# Editing an antibody Fv against a bacterial cofactor biosynthesis domain protein

The target is a bacterial dinitrogenase iron-molybdenum cofactor biosynthesis domain-containing protein.

Target sequence: MRKEKIAVPTNNPGGLAAERSDHFGHCDTYTVVDIVDGVIARTETANNNGHEEGGCLVPVRKLGELGVEAILVGGIGTRPLQGFAEQGIEVFFAPKALFPDAGSAVDGLLPSKFTVSV

Starting Fv, with VH and VL each numbered sequentially: VH: QVQLQESGPGLVKPSETLSLTCAVSGYSISSEYLWGWIRQPPGKGLEWIGSIYGGEFIFYNPSLKSRVTISVDTSKNQFSLKLSSVTAADTAVYYCAGMSGGSRGLGNWGQGTLVTVSS VL: QSVLTQPPSVSAAPGQKVTISCSGSSSRYGFPYLSWYQQLPGTAPKKLIYDNNKRASGIPDRFSGSKSGTSATLGITGLQTGDEADYYCGTLEVGPRVVFGGGTKLEIK

Predicted starting complex, target first:
């Protein structure tokens, strides 16, 4: 059984149909998706109380505390990228123009991340 | 209408660096497009080499990543491919291509340029 | 990364119908954002279908795409001799990266 927790920065109200945020750390919410054996098992939202100016590492710590293993971003700077690496969080680039909502971004990740041999 | 044109030497010696440029017209390379390099060995299929998004973010096929560099020159509206340490296996037609977020698939292709790796 | 498998060739007579399959090795997730390309001899590929089943601009409705699970199909009806070409499926994945199938040669006999 493979379990994975993936974060997607989203605009309010969050969820799989929510529009992606322009910024990984200045988003309204994180749509947090639990994957079990390559299937979306649960979706929840986590309010981003820390989208204050200058606080790009606060979201990195928060996502680490939530047990997030991967994040889908439309863009990210060097310092937060390094912070995610230190937390063991994989960063995947999903341009908003190509993957406009959280669901499309998750759908675009799963084949490359979860190849299942049977 | 978006147009792409490859240019560069058609003959490269083994162990040297293959170098190509794609000129983009009719649209800004810094736009929300994915601009890519694809190659096709004679009589064989298509292989994605790598791409650039929005004139800024660069991504490589993992199988080629150690030998590939893609770069952009926004002032000339061009992006380039360098492939180092070439062998005969790198002989192929090289295409540049682009896709927009409105239609996910490579909708704009250059005409292709044959690069032969030979002594 | 996905692996896309296509039959190496298919053949049909003018006026007939043909289907070309594309199968993924990732059995659980299918193919996000599948596209189909036509490559006429000596030319660059041309996009026929994007987002699984949407025709690109200028593509006649005798070309159609469908997807079910990890399998996708390009359908071509009313076959013409000018349809003789290589056909590729392709998918867009997060990375972003593009993956192509091995290609299918369509012979019109």
């Amino acid at each position: 059984m493979r379990k994975e927790k993936i974060a997607v920065p989203t605009n309010n109200p969050g969820g799989l149909a929510a529009e992606r945020s322009d910024h990984f750390g200045h988003c309204d919410t994180y749509t947090v998706v639990d994957i079990v054996d390559g299937v979306i098992a649960r979706t929840e939202t986590a309010n981003n109380n820390g989208h204050e100016e200058g606080g790009c590492l606060v979201p990195v710590r928060k996502l680490g505390e939530l047990g997030v293993e991967a994040i889908l971003v439309g863009g990210i700077g060097t310092r937060p990228l390094q912070g995610f690496a230190e937390q063991g969080i994989e960063v995947f680039f999903a341009p908003k123009a190509l993957f406009p909502d959280a669901g499309s971004a998750v759908d675009g990740l799963l084949p490359s991340k979860f190849t299942v041999s049977v | 209408q978006v147009q792409l044109q490859e240019s560069g030497p058609g003959l490269v010696k083994p162990s040297e660096t293959l170098s190509l440029t794609c000129a983009v017209s009719g649209y800004s390379i810094s736009s929300e497009y994915l601009w890519g390099w694809i190659r096709q060995p004679p009589g064989k299929g298509l292989e994605w080499i790598g791409s650039i998004y929005g004139g800024e973010f660069i991504f490589y096929n993992p199988s080629l990543k150690s030998r590939v560099t893609i770069s952009v020159d926004t002032s000339k509206n061009q992006f380039s491919l360098k492939l180092s340490s070439v062998t005969a296996a790198d002989t192929a037609v090289y295409y540049c291509a682009g896709m927009s977020g409105g239609s996910r698939g490579l909708g704009n292709w250059g005409q292709g340029t044959l690069v032969t790796v030979s002594s | 990364q996905s692996v896309l498998t296509q039959p190496p060739s298919v053949s049909a007579a003018p006026g007939q119908k043909v289907t070309i399959s594309c199968s993924g090795s990732s059995s659980r997730y299918g193919f996000p954002y599948l596209s189909w390309y036509q490559q006429l001899p000596g030319t660059a590929p041309k996009k026929l279908i994007y987002d699984n089943n949407k025709r690109a601009s200028g593509i006649p409705d005798r070309f159609s795409g469908s997807k079910s699970g990890t399998s996708a199909t390009l359908g071509i009806t009313g076959l013409q001799t000018g349809d003789e070409a290589d056909y590729y499926c392709g998918t867009l994945e997060v990375g972003p990266r593009v993956v192509f199938g091995g290609g299918t040669k369509l012979e019109i006999k």

Every structure and binding outcome here comes from computation, not measurement.

## VH R104→F + VL E93→Y

In the starting design, the first baseline, VH R104 rests on target L98 and hydrogen-bonds to its backbone. VL E93 grazes target F99, G108, P111 and S112.

Carrying both edits, the Fv is predicted to bind far more weakly. No reliable pose emerges, so contacts cannot show which edit is responsible.

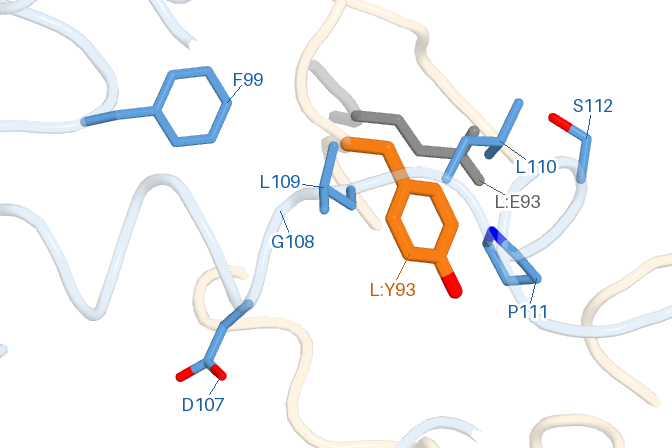
VL E93→Y near target F99 and D107 through S112, with the old side chain gray, the new one orange and target residues blue. Throughout, dashed lines are the polar contacts of just the one model drawn; the discussion ignores those that don't recur across predictions.

## VH Y53→R + VH G101→K

VH Y53 lies against target F93, P95 and L98, while VH G101 just reaches target A97 and L98.

The predicted verdict is a severely impaired binder, with no dependable pose. Two new positive charges may suit this nonpolar patch poorly, though the mutant does not separate them.

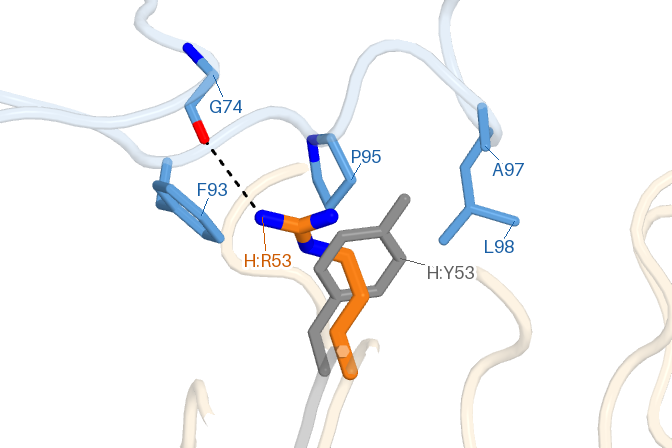
VH Y53→R beside target F93, P95, A97 and L98.

## VL G95→Q

VL G95, in CDR-L3, shares a backbone-to-backbone hydrogen bond with target F93.

Think of this edit as a large upgrade to predicted binding, and the new baseline. Glutamine keeps the bond and packs against target F92, probably covering strand surface that glycine leaves bare. Elsewhere, VL V94 gains target L72, VL R97 bonds to target S112, and VL Y29 trades target L110 for I40.

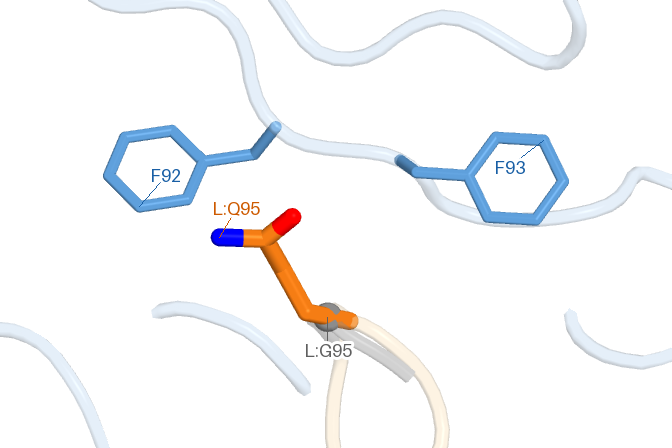
VL G95→Q beside target F92 and F93.

## VL S27→R + VL P96→W

VL S27 skims target G38, D107 and L110. VL P96 sits on target F93, P95 and L98.

The computed binding call is a heavy loss. VL R27 only brushes target P111, and VL W96 meets the same residues as proline. However, VH L34 loses target L98 and VH Y53 loses target F93, suggesting that the bulky indole displaces its neighbours.

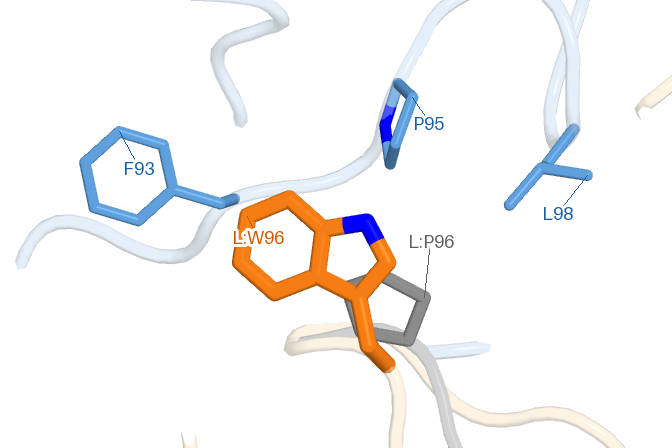
VL P96→W against target F93, P95 and L98.

## VL L92→I

VL L92 packs against target L98 and F99.

In a word, predicted binding is worse. Isoleucine hardly reaches either residue and, among other shifts, VH L34 loses target L98. The two side chains are equal in size, so shape is the likely cause: branching nearer the backbone seems to fit this target loop less well.

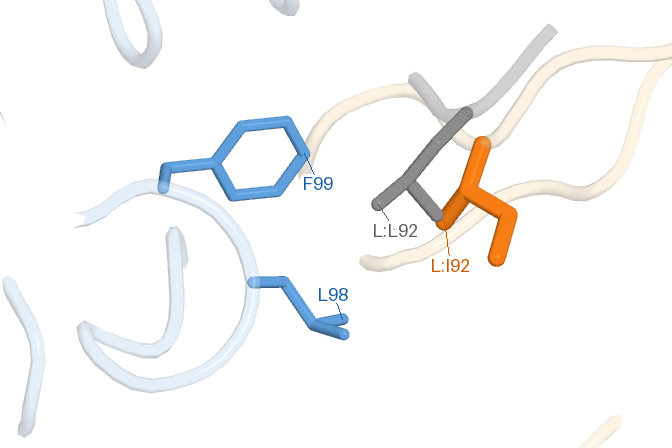
VL L92→I beside target L98 and F99.

## VH F59→L + VL V94→W

VH F59 contacts target F93. VL V94 nestles among target L72, F92, A94, F99, G108 and L109, with a backbone hydrogen bond to G108.

With these edits, the modelled interaction is badly undermined, and no convincing pose remains. Tryptophan may overfill the valine's pocket, although losing the VH aromatic ring could also matter.

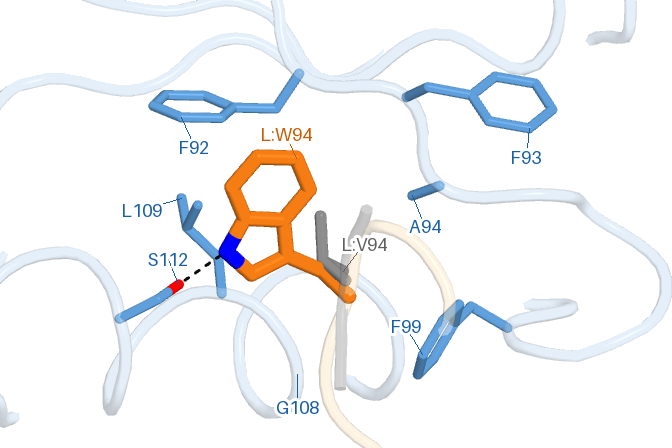
VL V94→W among target F92, A94, F99, G108 and L109.

## VL R28→N + VL P96→L

VL R28, in CDR-L1, leans on target V39, and VL P96 on target F93, P95 and L98.

Carrying this pair, the Fv is expected to bind more strongly, and it becomes the baseline. VL N28 keeps target V39, while VL L96 keeps target F93 and P95 but not L98. VL V94 also lets go of target F99. These contacts do not explain the gain, and neither edit can take sole credit.

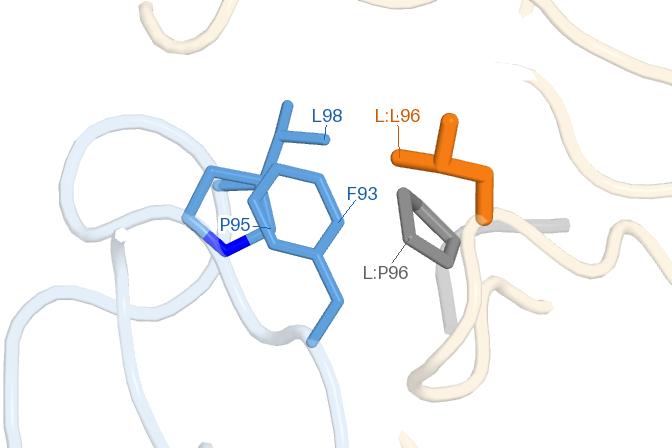
VL P96→L beside target F93, P95 and L98.

## VL L92→W + VL Q95→W

VL L92 touches target L98 and F99. VL Q95 lies on target F92 and here bonds to the backbone of target F93 through both main chain and side chain.

The predicted verdict is an impaired binder. Both tryptophans keep the packing partners, and VL W95 adds packing with target F93, but the glutamine's side-chain bond is gone. VH R104 also shifts its bond from target L98 to A97. Added bulk may not repay the disturbed hydrogen bonding.

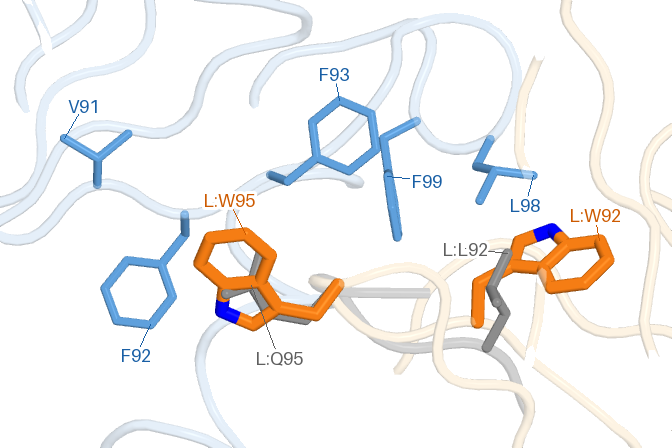
VL Q95→W and VL L92→W with target F92, F93, L98 and F99.

## VL V94→M + VL L96→I

VL V94 sits among target F92, A94, G108 and L109, and VL L96 covers target F93 and P95.

Think of this pair as a steep downgrade to predicted binding. The Fv cannot be placed with confidence, so it is only a guess that methionine is too long for the pocket.

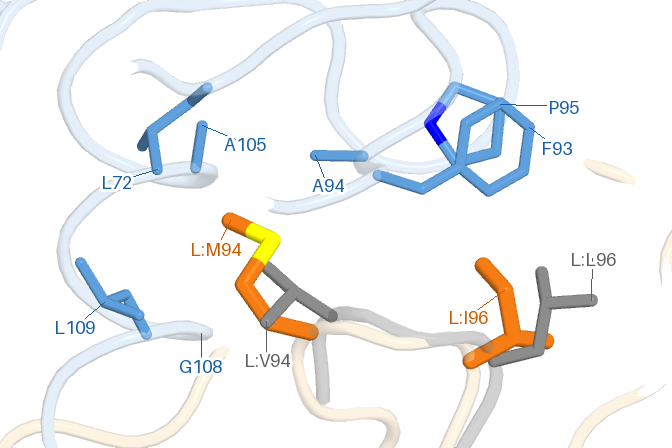
VL V94→M and VL L96→I near target F93, A94, P95, G108 and L109.

## VL V94→H + VL L96→Q

VL V94 fills the same pocket, bonded to the backbone of target G108, while VL L96 rests on target F93 and P95.

The computed binding call is a large loss, again without a trustworthy pose. Both edits bring polar groups to largely nonpolar surface, where shedding water is probably costly.

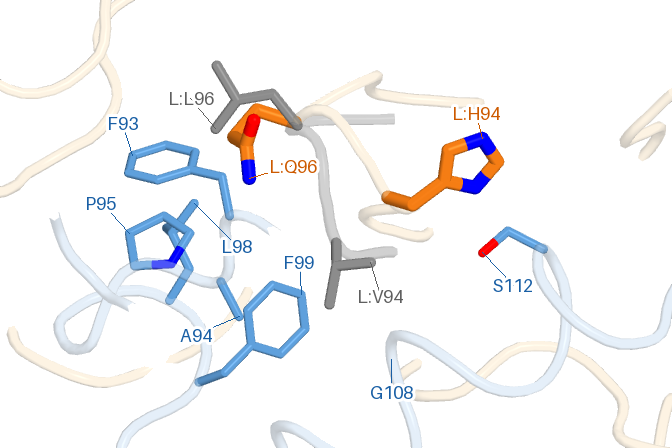
VL V94→H and VL L96→Q near target F93, A94, P95 and G108.

## VH L34→N + VL V94→M

VH L34 contacts target L98, and VL V94 contacts target F92, A94, G108 and L109.

Summed up briefly, predicted binding is much worse. VH N34 makes no lasting contact. VL M94 keeps the valine's partners and adds target A105, but VL Q95 loses its main-chain bond to target F93, and VL R97 its bond to target S112. Methionine may push CDR-L3 out of position, with the missing VH leucine possibly adding to the cost.

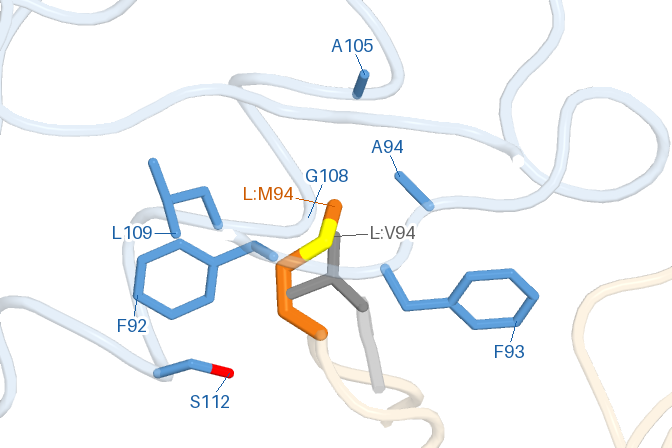
VL V94→M among target F92, A94, A105, G108 and L109.

## VL V94→F

VL V94, lodged between target F92, A94, G108 and L109, now changes alone.

Due to this edit, the predicted interaction is greatly undermined. Phenylalanine reaches further, to target L72 and S112, but gives up the backbone bond to target G108. VL Q95 loses target F92 and both bonds to target F93. A pocket too small for larger side chains would explain this, and fits the tryptophan, methionine and histidine mutants too.

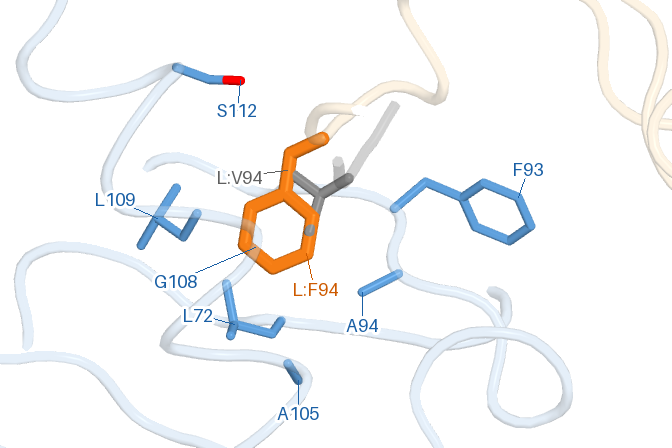
VL V94→F among target L72, A94, G108, L109 and S112.

## VL G30→L + VL E93→K

VL G30 grazes target D107, and VL E93 lies against target P111.

Carrying both edits, the Fv is predicted to bind about as well as the baseline, which stays. VL L30 remains marginal. VL K93 bonds to the backbones of target D107 and L110 and packs against G108. Possibly offsetting this, VL Q1 and R97 lose their bonds to target T115 and S112 respectively, and VL V94 loses target A94.

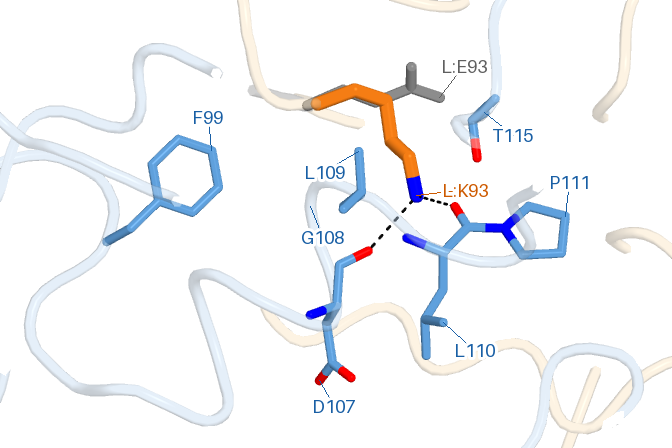
VL E93→K near target D107, G108, L110, P111 and T115.

## VL S27→K + VL E93→K

VL S27 has no stable target contact, and VL E93 again starts on target P111.

The predicted verdict is an improved binder, and this mutant becomes the baseline. VL K93 again bonds to target D107 and L110, plausibly because lysine suits exposed carbonyls at a helix end. VL K27 finds no steady partner. The contacts gained and lost match the previous mutant's, so they do not explain the different outcome.

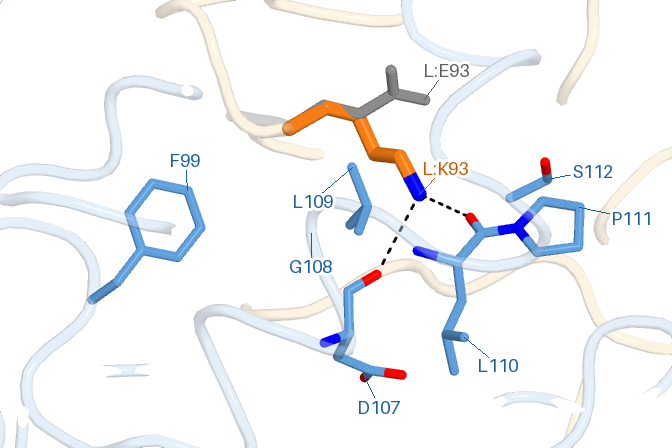
VL E93→K near target D107, G108, L110, P111 and S112.

## VL N28→R + VL Q95→G

Both edits restore starting residues. VL N28 now bonds to the backbone of target D37 and touches target G38 and V39. VL Q95 packs against target F92 and V116 and bonds to target F93.

Think of the reversion as a major downgrade to modelled binding. VL R28 moves to target P111, VL G95 keeps only the main-chain bond, and VL K93 loses its bonds to target D107 and L110. Given glutamine's earlier effect alone, its removal probably accounts for much of this.

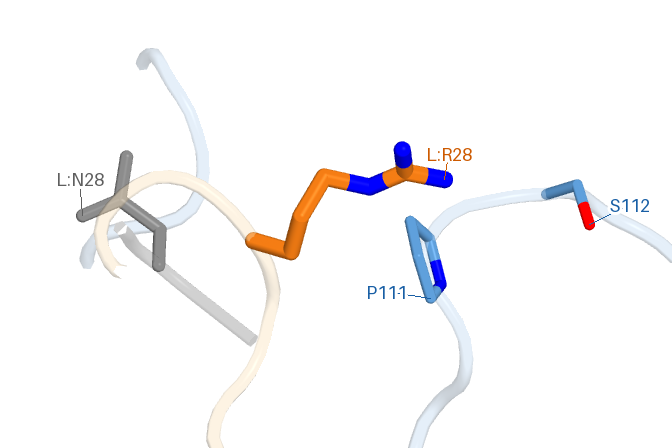
VL N28→R near target P111 and S112, with the old binder laid onto the new pose.

## VH G101→K + VL S26→D

VH G101 lightly touches target A97 and L98, as VL S26 does target P111.

The computed binding call is essentially no change, so the baseline stands. VH K101 settles on target A97 and VL D26 on target P111, while VH L34 loses its packing and VH R104 its bond with target L98. Lysine's tolerance here suggests that VH Y53→R drove the loss when those two were paired.

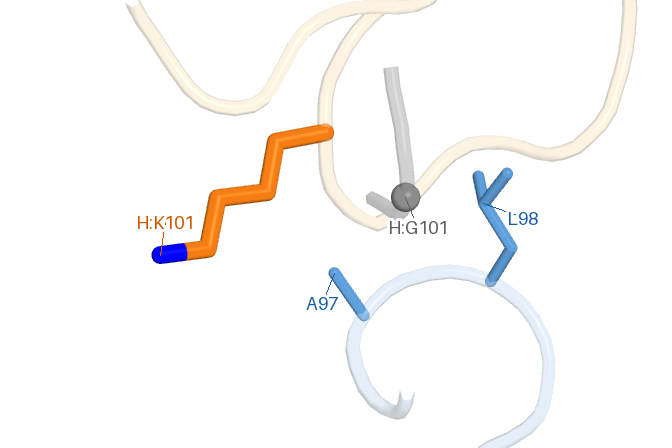
VH G101→K beside target A97 and L98.

## Final design: VL S27→K + R28→N + E93→K + G95→Q + P96→L

The best design is: VH: QVQLQESGPGLVKPSETLSLTCAVSGYSISSEYLWGWIRQPPGKGLEWIGSIYGGEFIFYNPSLKSRVTISVDTSKNQFSLKLSSVTAADTAVYYCAGMSGGSRGLGNWGQGTLVTVSS VL: QSVLTQPPSVSAAPGQKVTISCSGSSKNYGFPYLSWYQQLPGTAPKKLIYDNNKRASGIPDRFSGSKSGTSATLGITGLQTGDEADYYCGTLKVQLRVVFGGGTKLEIK

Its VH is unchanged. It is predicted to bind far better than the start, with a confidently modelled interface.

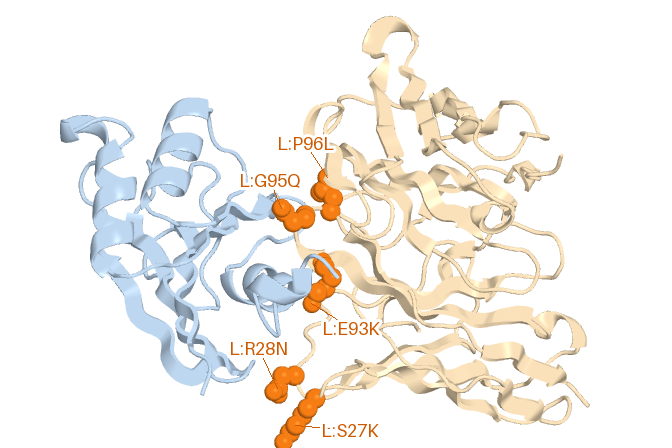
The whole final complex, with the target pale blue, the binder pale orange and side chains that differ from the start as orange spheres.

## What this target wants

The predictions favor an interface built around CDR-L3, with backbone hydrogen bonds from VL 94 to target G108 and from VL 95 to target F93. They prefer compact valine at VL 94 and glutamine at VL 95, which both covers target F92 and bonds to the strand. Leucine at VL 92 suits target L98 and F99.

VL N28 with L96, and VL K27 with K93, are favored as pairs. Leucine covers target F93 and P95, while VL N28 and K93 bond to the target backbone. In the final model, the aromatic VH Y53, F57 and F59 gather on target F93, and VH L34 and R104 hold target L98, although none is tested alone.

The predictions disfavor larger residues at VL 94, glycine at VL 95 and isoleucine at VL 92. Paired edits also caution against tryptophan at VL 92, 95 or 96 and arginine at VH 53. Extra packing appears to be a poor trade when it costs CDR-L3 its backbone hydrogen bonds.